Mutations in a minibinder against a thioesterase-like protein

The target is the fluoroacetyl-CoA-specific thioesterase-like domain-containing protein from candidate division NC10.

Target sequence: MSLYEGMTFGNAWRVTGTEAADRHGNPFVHVLTTPVVVEWMEEVATAGVQPHLSEGQGTVGSVVKMTHLAPTPIGLMVKVVAKLTHIDGRRLTFRIEAFDEVEKIAECRHERVIVDLTRFHEKAEKKVGGASRGDSADRPSEFA

Starting binder sequence: GMTYDEELGRLIFDTLEEAEKFTDKPFKEFHKMRMKILRAIKDGSASEEEIKKMAEEMEKKQDDAQENGIRYQILEKEN

The two are predicted to dock like this:
């Protein structure tokens, strides 16, 4: 099994042109962009907990409270460290920090919800005319 | 201790302290290499070719760290 409070996960990336470009097409951005930091934070949390879930389960993001504290130029490495601080049924709370080669550059309180993937997907499909007229899916947003 | 989990493609550490020591070391090295490059530029002690080679060596070490050594998980039990 099992997830427990205090579990900690990490990963690292080098900032390249892809990670520095604004997703809205701003070619003058030469530093790591905030959306990419969020993406890396979610990736660490998601990948970290996935092996500890039951078959057919995954997580979906529901809360991202992030502060981007410092810029990181292209060429530097960034590490992201996510600590699972609280488990409340299916709801998981993380404290996540990012560091470049010089200093801490971001911090985040992040929440994810454990879901049955088949059932979650079925609820989402109802919005495009699936077989059911059920309730709106209570789907936490996935942020990229 | 430290083990490699082939299914996860990750290093597994028993404690946060062990993981921090392992992951901080390459980052401190990259910083030192960067500062050495900057000093060589400032004082003119290295040619353009030497500076380029120093930068390429640092990038290779960064790439190696990303691919082979900094993806990890800590399994320390709560107290």
């Amino acid at each position: 099994m099992s997830l427990y409070e205090g579990m900690t996960f990490g990963n690292a990336w080098r900032v390249t042109g892809t990670e520095a470009a604004d997703r809205h097409g701003n070619p003058f951005v030469h530093v790591l962009t905030t959306p990419v930091v969020v993406e890396w934070m979610e990736e660490v949390a998601t990948a970290g907990v996935q092996p500890h879930l039951s078959e057919g389960q995954g997580t979906v993001g529901s809360v991202v409270k992030m502060t981007h504290l410092a810029p990181t130029p292209i060429g530097l490495m960034v590490k992201v460290v996510a600590k699972l601080t609280h488990i409340d049924g299916r709801r998981l709370t993380f404290r996540i920090e990012a560091f470049d080669e010089v200093e801490k550059i971001a911090e985040c309180r992040h929440e994810r919800v454990i879901v049955d993937l088949t059932r979650f997907h079925e609820k989402a499909e109802k919005k495009v005319g699936g077989a059911s007229r059920g309730d709106s899916a209570d789907r936490p947003s996935e942020f990229a | 201790g430290m083990t490699y989990d082939e299914e996860l493609g990750r290093l597994i550490f028993d404690t946060l302290e062990e993981a921090e020591k392992f992951t901080d070391k390459p980052f401190k090295e990259f910083h030192k290499m960067r500062m050495k490059i900057l000093r060589a530029i400032k004082d003119g002690s290295a040619s353009e070719e030497e500076i380029k080679k120093m930068a390429e060596e640092m990038e290779k070490k960064q790439d190696d760290a990303q691919e082979n050594g900094i993806r990890y998980q800590i399994l320390e039990k709560e107290n």

All structures and changes in binding described here are computed predictions, and none has been checked by experiment.

Trial 1 makes F27Y and F30N in the first helix of the starting binder, the initial baseline. Phe27 lies against target Met77, Val78, Lys79, Asp100 and Glu101, and Phe30 shares Met77 and Glu101. The pair is predicted to be very harmful, and the variant has no reliable placement on the target. Making both side chains more polar probably spoils their packing, though either mutation could be responsible.

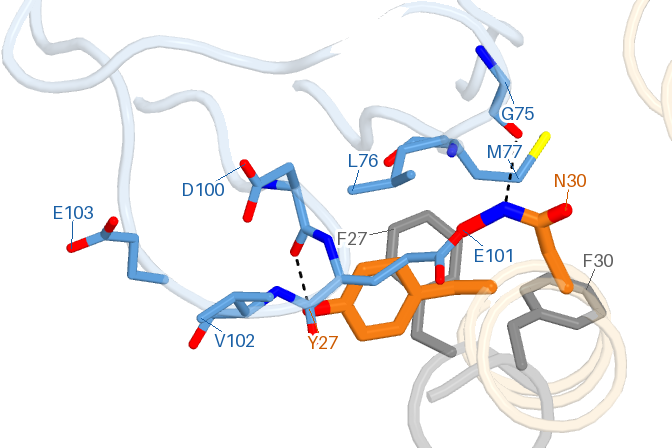
F27Y and F30N near target Met77, Asp100 and Glu101, with old side chains in gray, new ones in orange and target residues in blue. Here and below, any dashes link polar atoms that lie close in one sampled model; the description keeps to bonds found in a majority of the models.

Trial 2 combines I74T and E76I. Ile74, in the binder's third strand, pairs its backbone with target Thr8 and packs against it, while loop residue Glu76 only grazes target Tyr4. By the score the variant is far inferior, and its binding position is uncertain. Threonine keeps the branching that suits a strand but adds a hydroxyl, which may weaken a nonpolar contact. The share due to E76I is unknown.

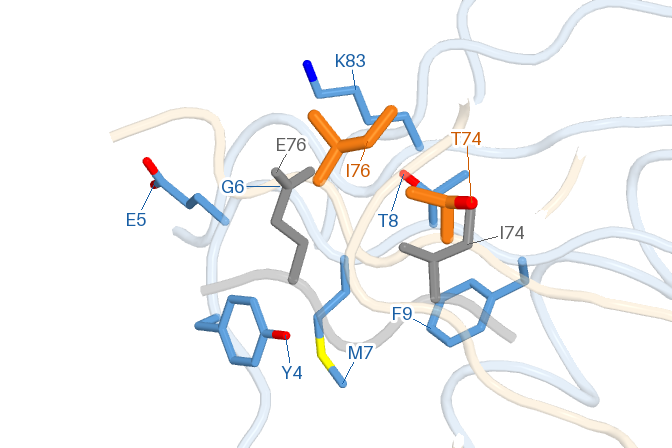
I74T and E76I, overlaid on the baseline pose, near target Tyr4 and Thr8.

Trial 3 introduces R10S and T23E. Arg10, in the second strand, hydrogen-bonds to the backbone of target Ala47, and Thr23 in the first helix lightly contacts target Lys79. These mutations are predicted to be strongly deleterious, with no dependable model of the complex. Serine may be too short to reach the target, or Glu23 may repel the binder's neighboring Asp24.

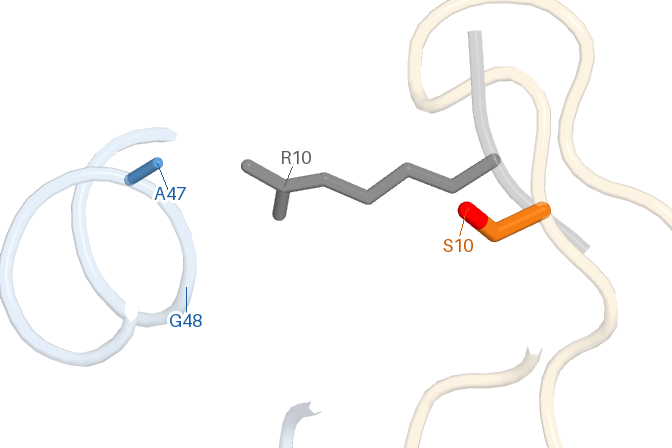
R10S, overlaid on the baseline pose, beside target Ala47 and Gly48.

Trial 4 makes E59I in the second helix, where Glu59 just reaches target Arg14. The mutation is predicted to be neutral and is not kept. Isoleucine contacts Arg14 just as lightly, suggesting that charge here matters little in this design.

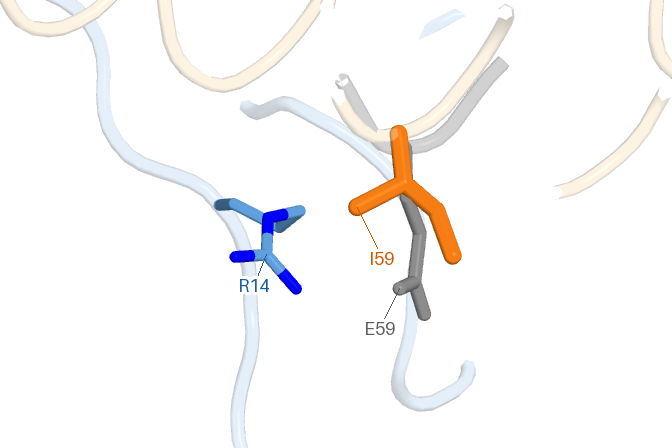
E59I beside target Arg14.

Trial 5 pairs M58R with I74V. Met58, in the second helix, has no consistent target contact, and Ile74 rests on target Thr8. Together they are predicted to be beneficial, and both enter the baseline. Arg58 hydrogen-bonds to the backbone of target Gly75 and forms a salt bridge with target Glu101, taking over both roles from binder Arg34. Val74 preserves the pairing and packing with Thr8. Binder Glu59 now packs against target Arg14, and binder Gln66 bonds to the backbone of target Ala12. Arginine may reach the acidic side chain and nearby backbone more easily from position 58, but the two mutations cannot be credited separately.

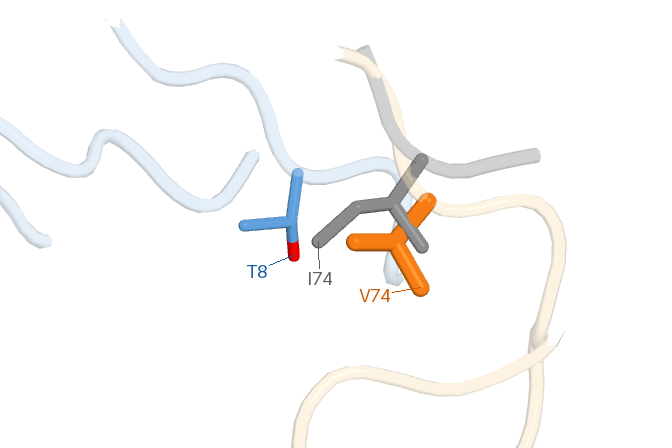
I74V beside target Thr8.

Trial 6 tests Q62V and I70V. Gln62, in the second helix, hydrogen-bonds to target Glu101 and the Gly75 backbone and lies against Met77. Binder loop residue Ile70 covers target Asn11 and Ala12. The combination is predicted to be harmless but brings no gain, so the baseline stands. Val62 loses the hydrogen bonds and packs against target Arg14 and Met77, while Val70 retains Ala12. Binder Arg71 gains a salt bridge to target Glu43, and binder Glu78 meets target Lys83. These additions may offset the lost bonds.

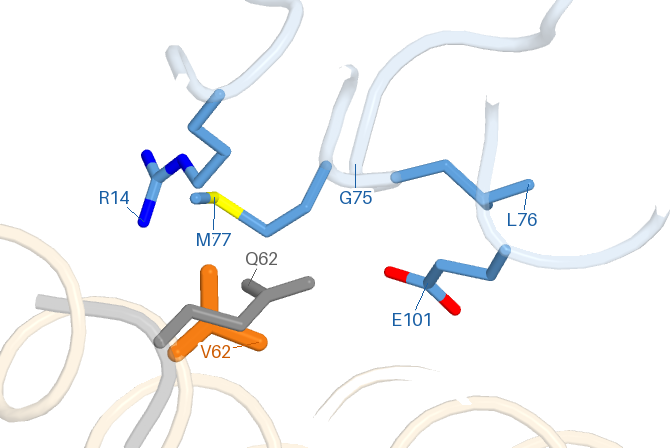
Q62V among target Arg14, Gly75, Met77 and Glu101.

Trial 7, R58H, replaces the arginine that links target Gly75 and Glu101. It is predicted to be highly deleterious, and the binder can no longer be placed with confidence. Histidine is shorter and mostly uncharged, so it probably cannot maintain those bonds. Met58 also lacked them in the starting design, however, so their loss does not fully explain the drop.

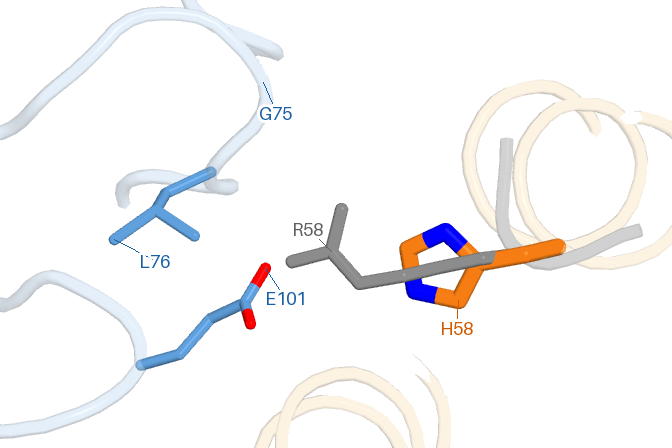
R58H near target Gly75, Leu76 and Glu101.

Trial 8 joins E20Y to Y72S. Glu20, in the first helix, brushes target Lys79. Tyr72, in the third strand, lies over target Phe9 and Gly10 and pairs with the Gly10 backbone. This variant is far inferior by the score and yields no trustworthy pose. Glycine leaves room that an aromatic ring can cover and serine cannot, which is a plausible cause, although E20Y may contribute.

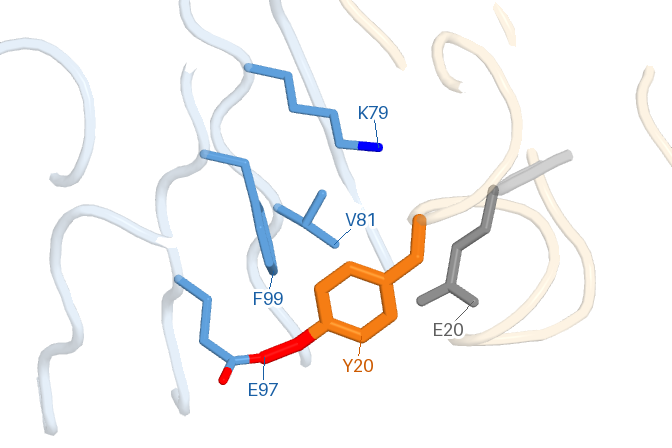
E20Y near target Lys79, Val81, Glu97 and Phe99.

Trial 9 makes I70A, shortening the loop side chain over target Asn11 and Ala12. The mutation is predicted to be helpful and joins the baseline. Ala70 still touches both residues, while binder Gln66 loses its hydrogen bond to Ala12. A methyl group seems sufficient here, but the contacts do not explain the gain.

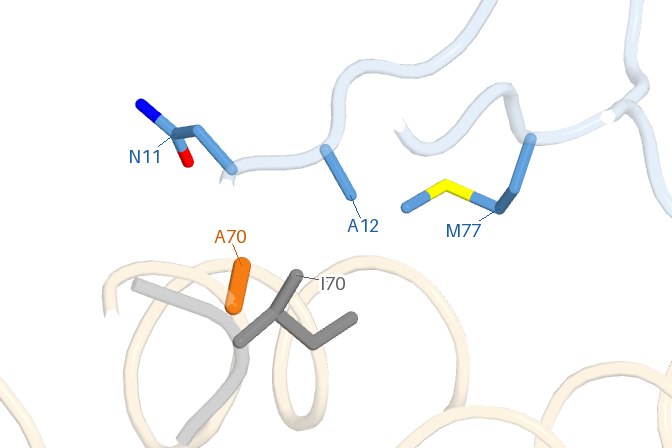
I70A near target Asn11, Ala12 and Met77.

Trial 10 applies F27D to the ring that spans target Met77 to Lys79, Asp100 and Glu101. The change is predicted to be severely harmful, leaving the bound arrangement unresolved. Aspartate removes a broad packing surface and would bring a negative charge close to the target's acidic residues, and both effects are likely to be costly.

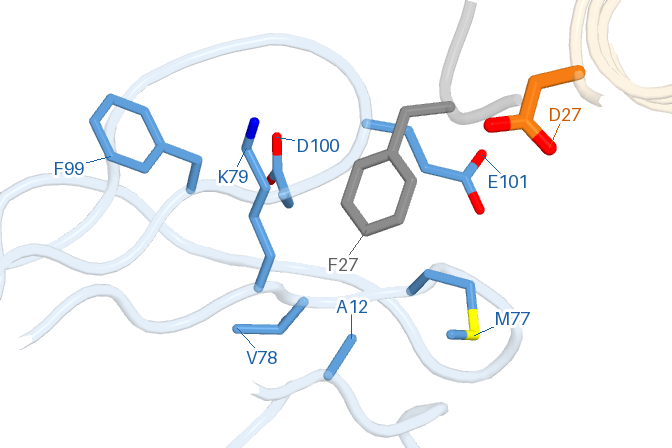
F27D, overlaid on the baseline pose, among target Met77, Lys79, Asp100 and Glu101.

Trial 11 makes D24Y in the first helix, where Asp24 forms a salt bridge with target Lys79. By the score it is greatly inferior to the baseline, and no reliable complex emerges. Tyrosine cannot supply the negative charge, and its bulk may also fit poorly beside the lysine.

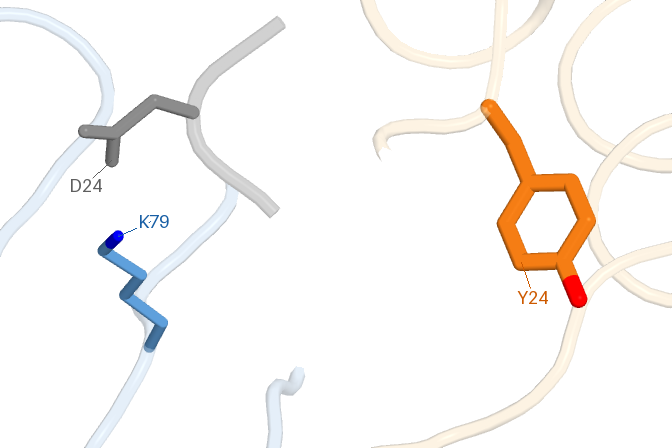
D24Y, overlaid on the baseline pose, beside target Lys79.

Trial 12 combines R10L and F27W. In this baseline Arg10 bonds to the backbone of target Ala47 and Gly48, and Phe27 occupies the patch around target Met77 and Lys79. The pair is predicted to be strongly deleterious, and its contacts cannot be assigned. Leucine's side chain cannot donate hydrogen bonds, and tryptophan may be too large for the patch. The trial does not distinguish these explanations.

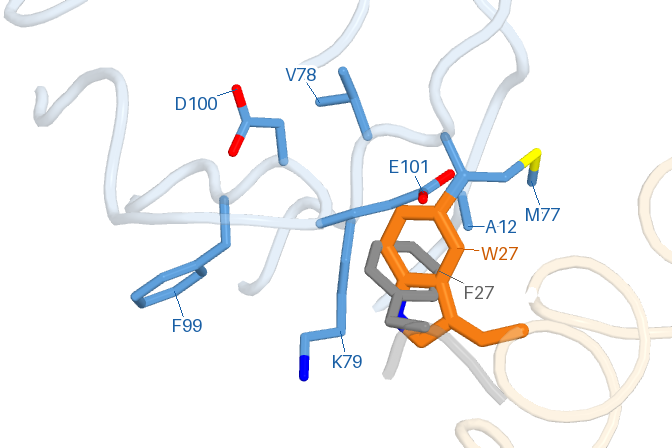
F27W among target Met77, Val78, Lys79 and Glu101.

Trial 13, F30Y, adds a hydroxyl to the ring lying against target Met77 and Glu101. This is predicted to be very harmful, with no convincing bound structure. The ring tip may have too little room, or the hydroxyl may be buried without a partner.

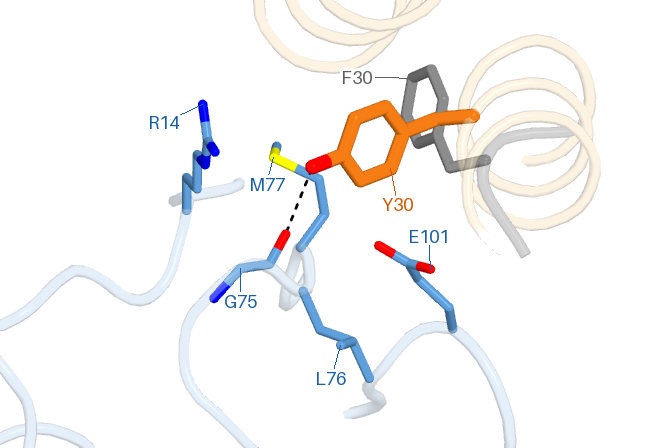
F30Y near target Leu76, Met77 and Glu101.

Trial 14 makes V74S at the strand position paired with target Thr8. The variant is far inferior by the score, and its placement is unreliable. Serine offers less nonpolar surface and favors strands less than valine does. A need for a branched hydrophobic side chain would fit this result and the earlier threonine variant, as well as the tolerance of isoleucine and valine.

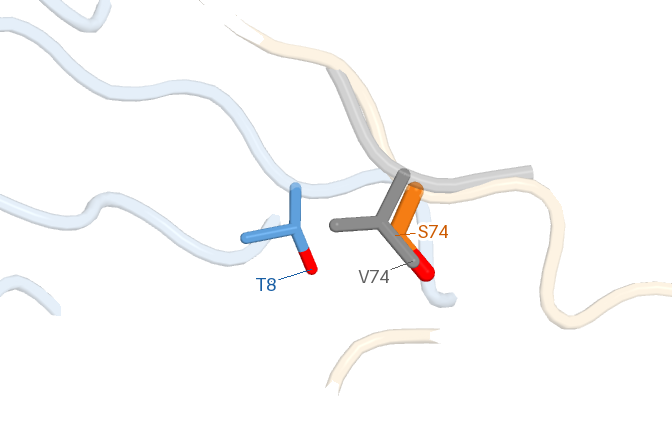
V74S beside target Thr8.

Trial 15 introduces A65F in the second helix, where Ala65 makes no lasting contact with the target. It is predicted to be highly beneficial and is carried into the baseline. Phe65 only skims target Ala12 and Met77. The ring may fill space at the interface edge or steady the binder itself, but such light contacts do not account for so large a gain.

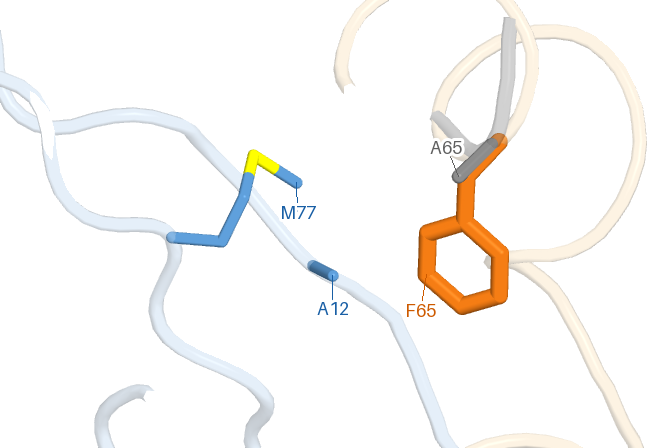
A65F near target Ala12 and Met77.

Trial 16 tests R10K at the arginine bonded to the backbone of target Ala47 and Gly48. The swap is predicted to be neutral, and arginine stays. Lys10 lacks those bonds and makes only glancing contact with target Phe9 and Gly48. The bonds therefore seem dispensable in this baseline. Length or positive charge may matter more, although serine and leucine were tried only alongside other mutations.

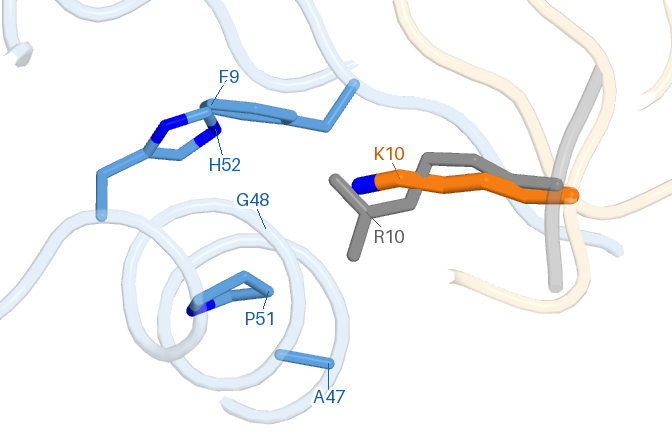
R10K near target Phe9, Ala47 and Gly48.

Trial 17 makes L16H in the first helix, where Leu16 is in faint contact with target Thr8. By the score it is level with the baseline, which is retained. His16 packs against Thr8, while binder Tyr72 loses its packing with target Phe9, so the changes may cancel.

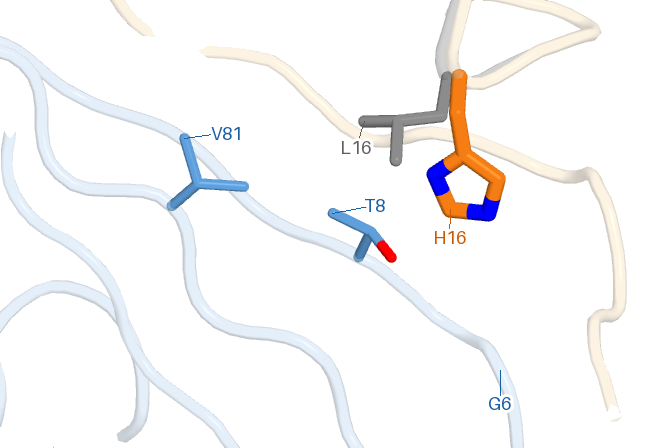
L16H near target Gly6, Thr8 and Val81.

Trial 18 pairs L16Y with D63N. Leu16 grazes target Thr8, and Asp63 in the second helix forms a salt bridge with target Arg14. The mutations are predicted to be neutral together, and neither is adopted. Tyr16 packs against Thr8 and hydrogen-bonds to the backbone of target Gly6, while Asn63 hardly reaches Arg14. Binder Gln62 gains packing and a hydrogen bond with Arg14, and binder Gln66 meets target Trp13. Binder Arg71 and Tyr72 lose their packing with target Asn11 and Phe9, respectively. The new contacts may make up for these losses and the missing salt bridge.

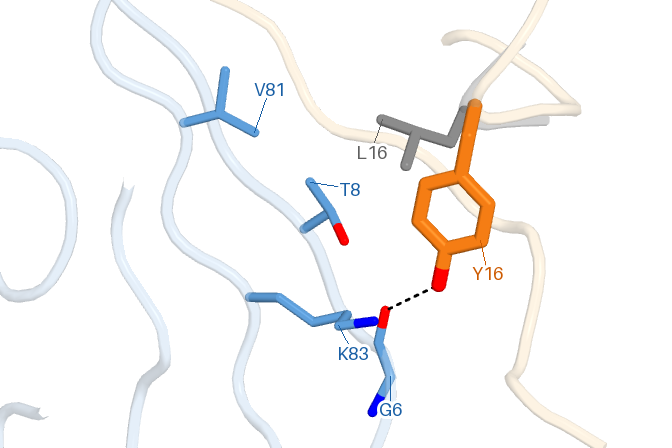
L16Y near target Gly6, Thr8, Val81 and Lys83.

The best design overall is the one from trial 15. It carries M58R, A65F, I70A and I74V, is far superior to the start by the score, and has a confidently predicted interface.

Final binder sequence: GMTYDEELGRLIFDTLEEAEKFTDKPFKEFHKMRMKILRAIKDGSASEEEIKKMAEEREKKQDDFQENGARYQVLEKEN

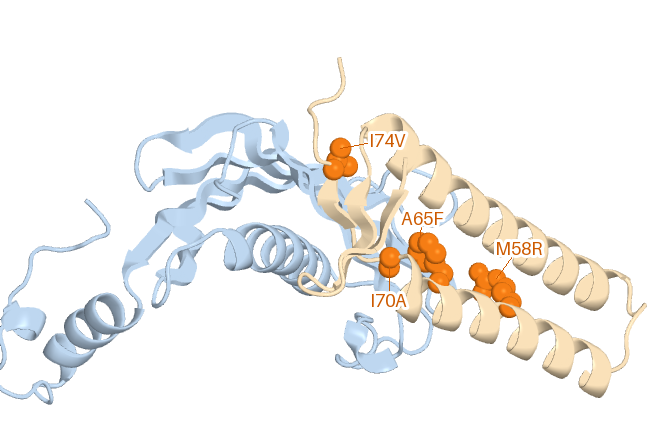
The final complex, with the target in pale blue, the binder in pale orange and the side chains that differ from the start as orange spheres.

The predictions favor a binder that pairs a strand with target Thr8 to Gly10 and sets helices against the surface around target Met77, Lys79 and Glu101. On the binder strand, they favor valine or isoleucine at 74, probably an aromatic residue at 72, and alanine at 70 in the preceding loop. On the first helix, they favor phenylalanine at 27 and 30 for packing and aspartate at 24 opposite target Lys79. On the second, they favor phenylalanine at 65 and arginine at 58 facing target Gly75 and Glu101. Either arginine or lysine suits binder position 10, while positions 16, 59, 62 and 63 tolerate the replacements tried. The changes to avoid, as modelled, are an acid at 27, an added hydroxyl at 30, a small polar residue at 74, and the exchange of Asp24 or Arg58 for a neutral ring.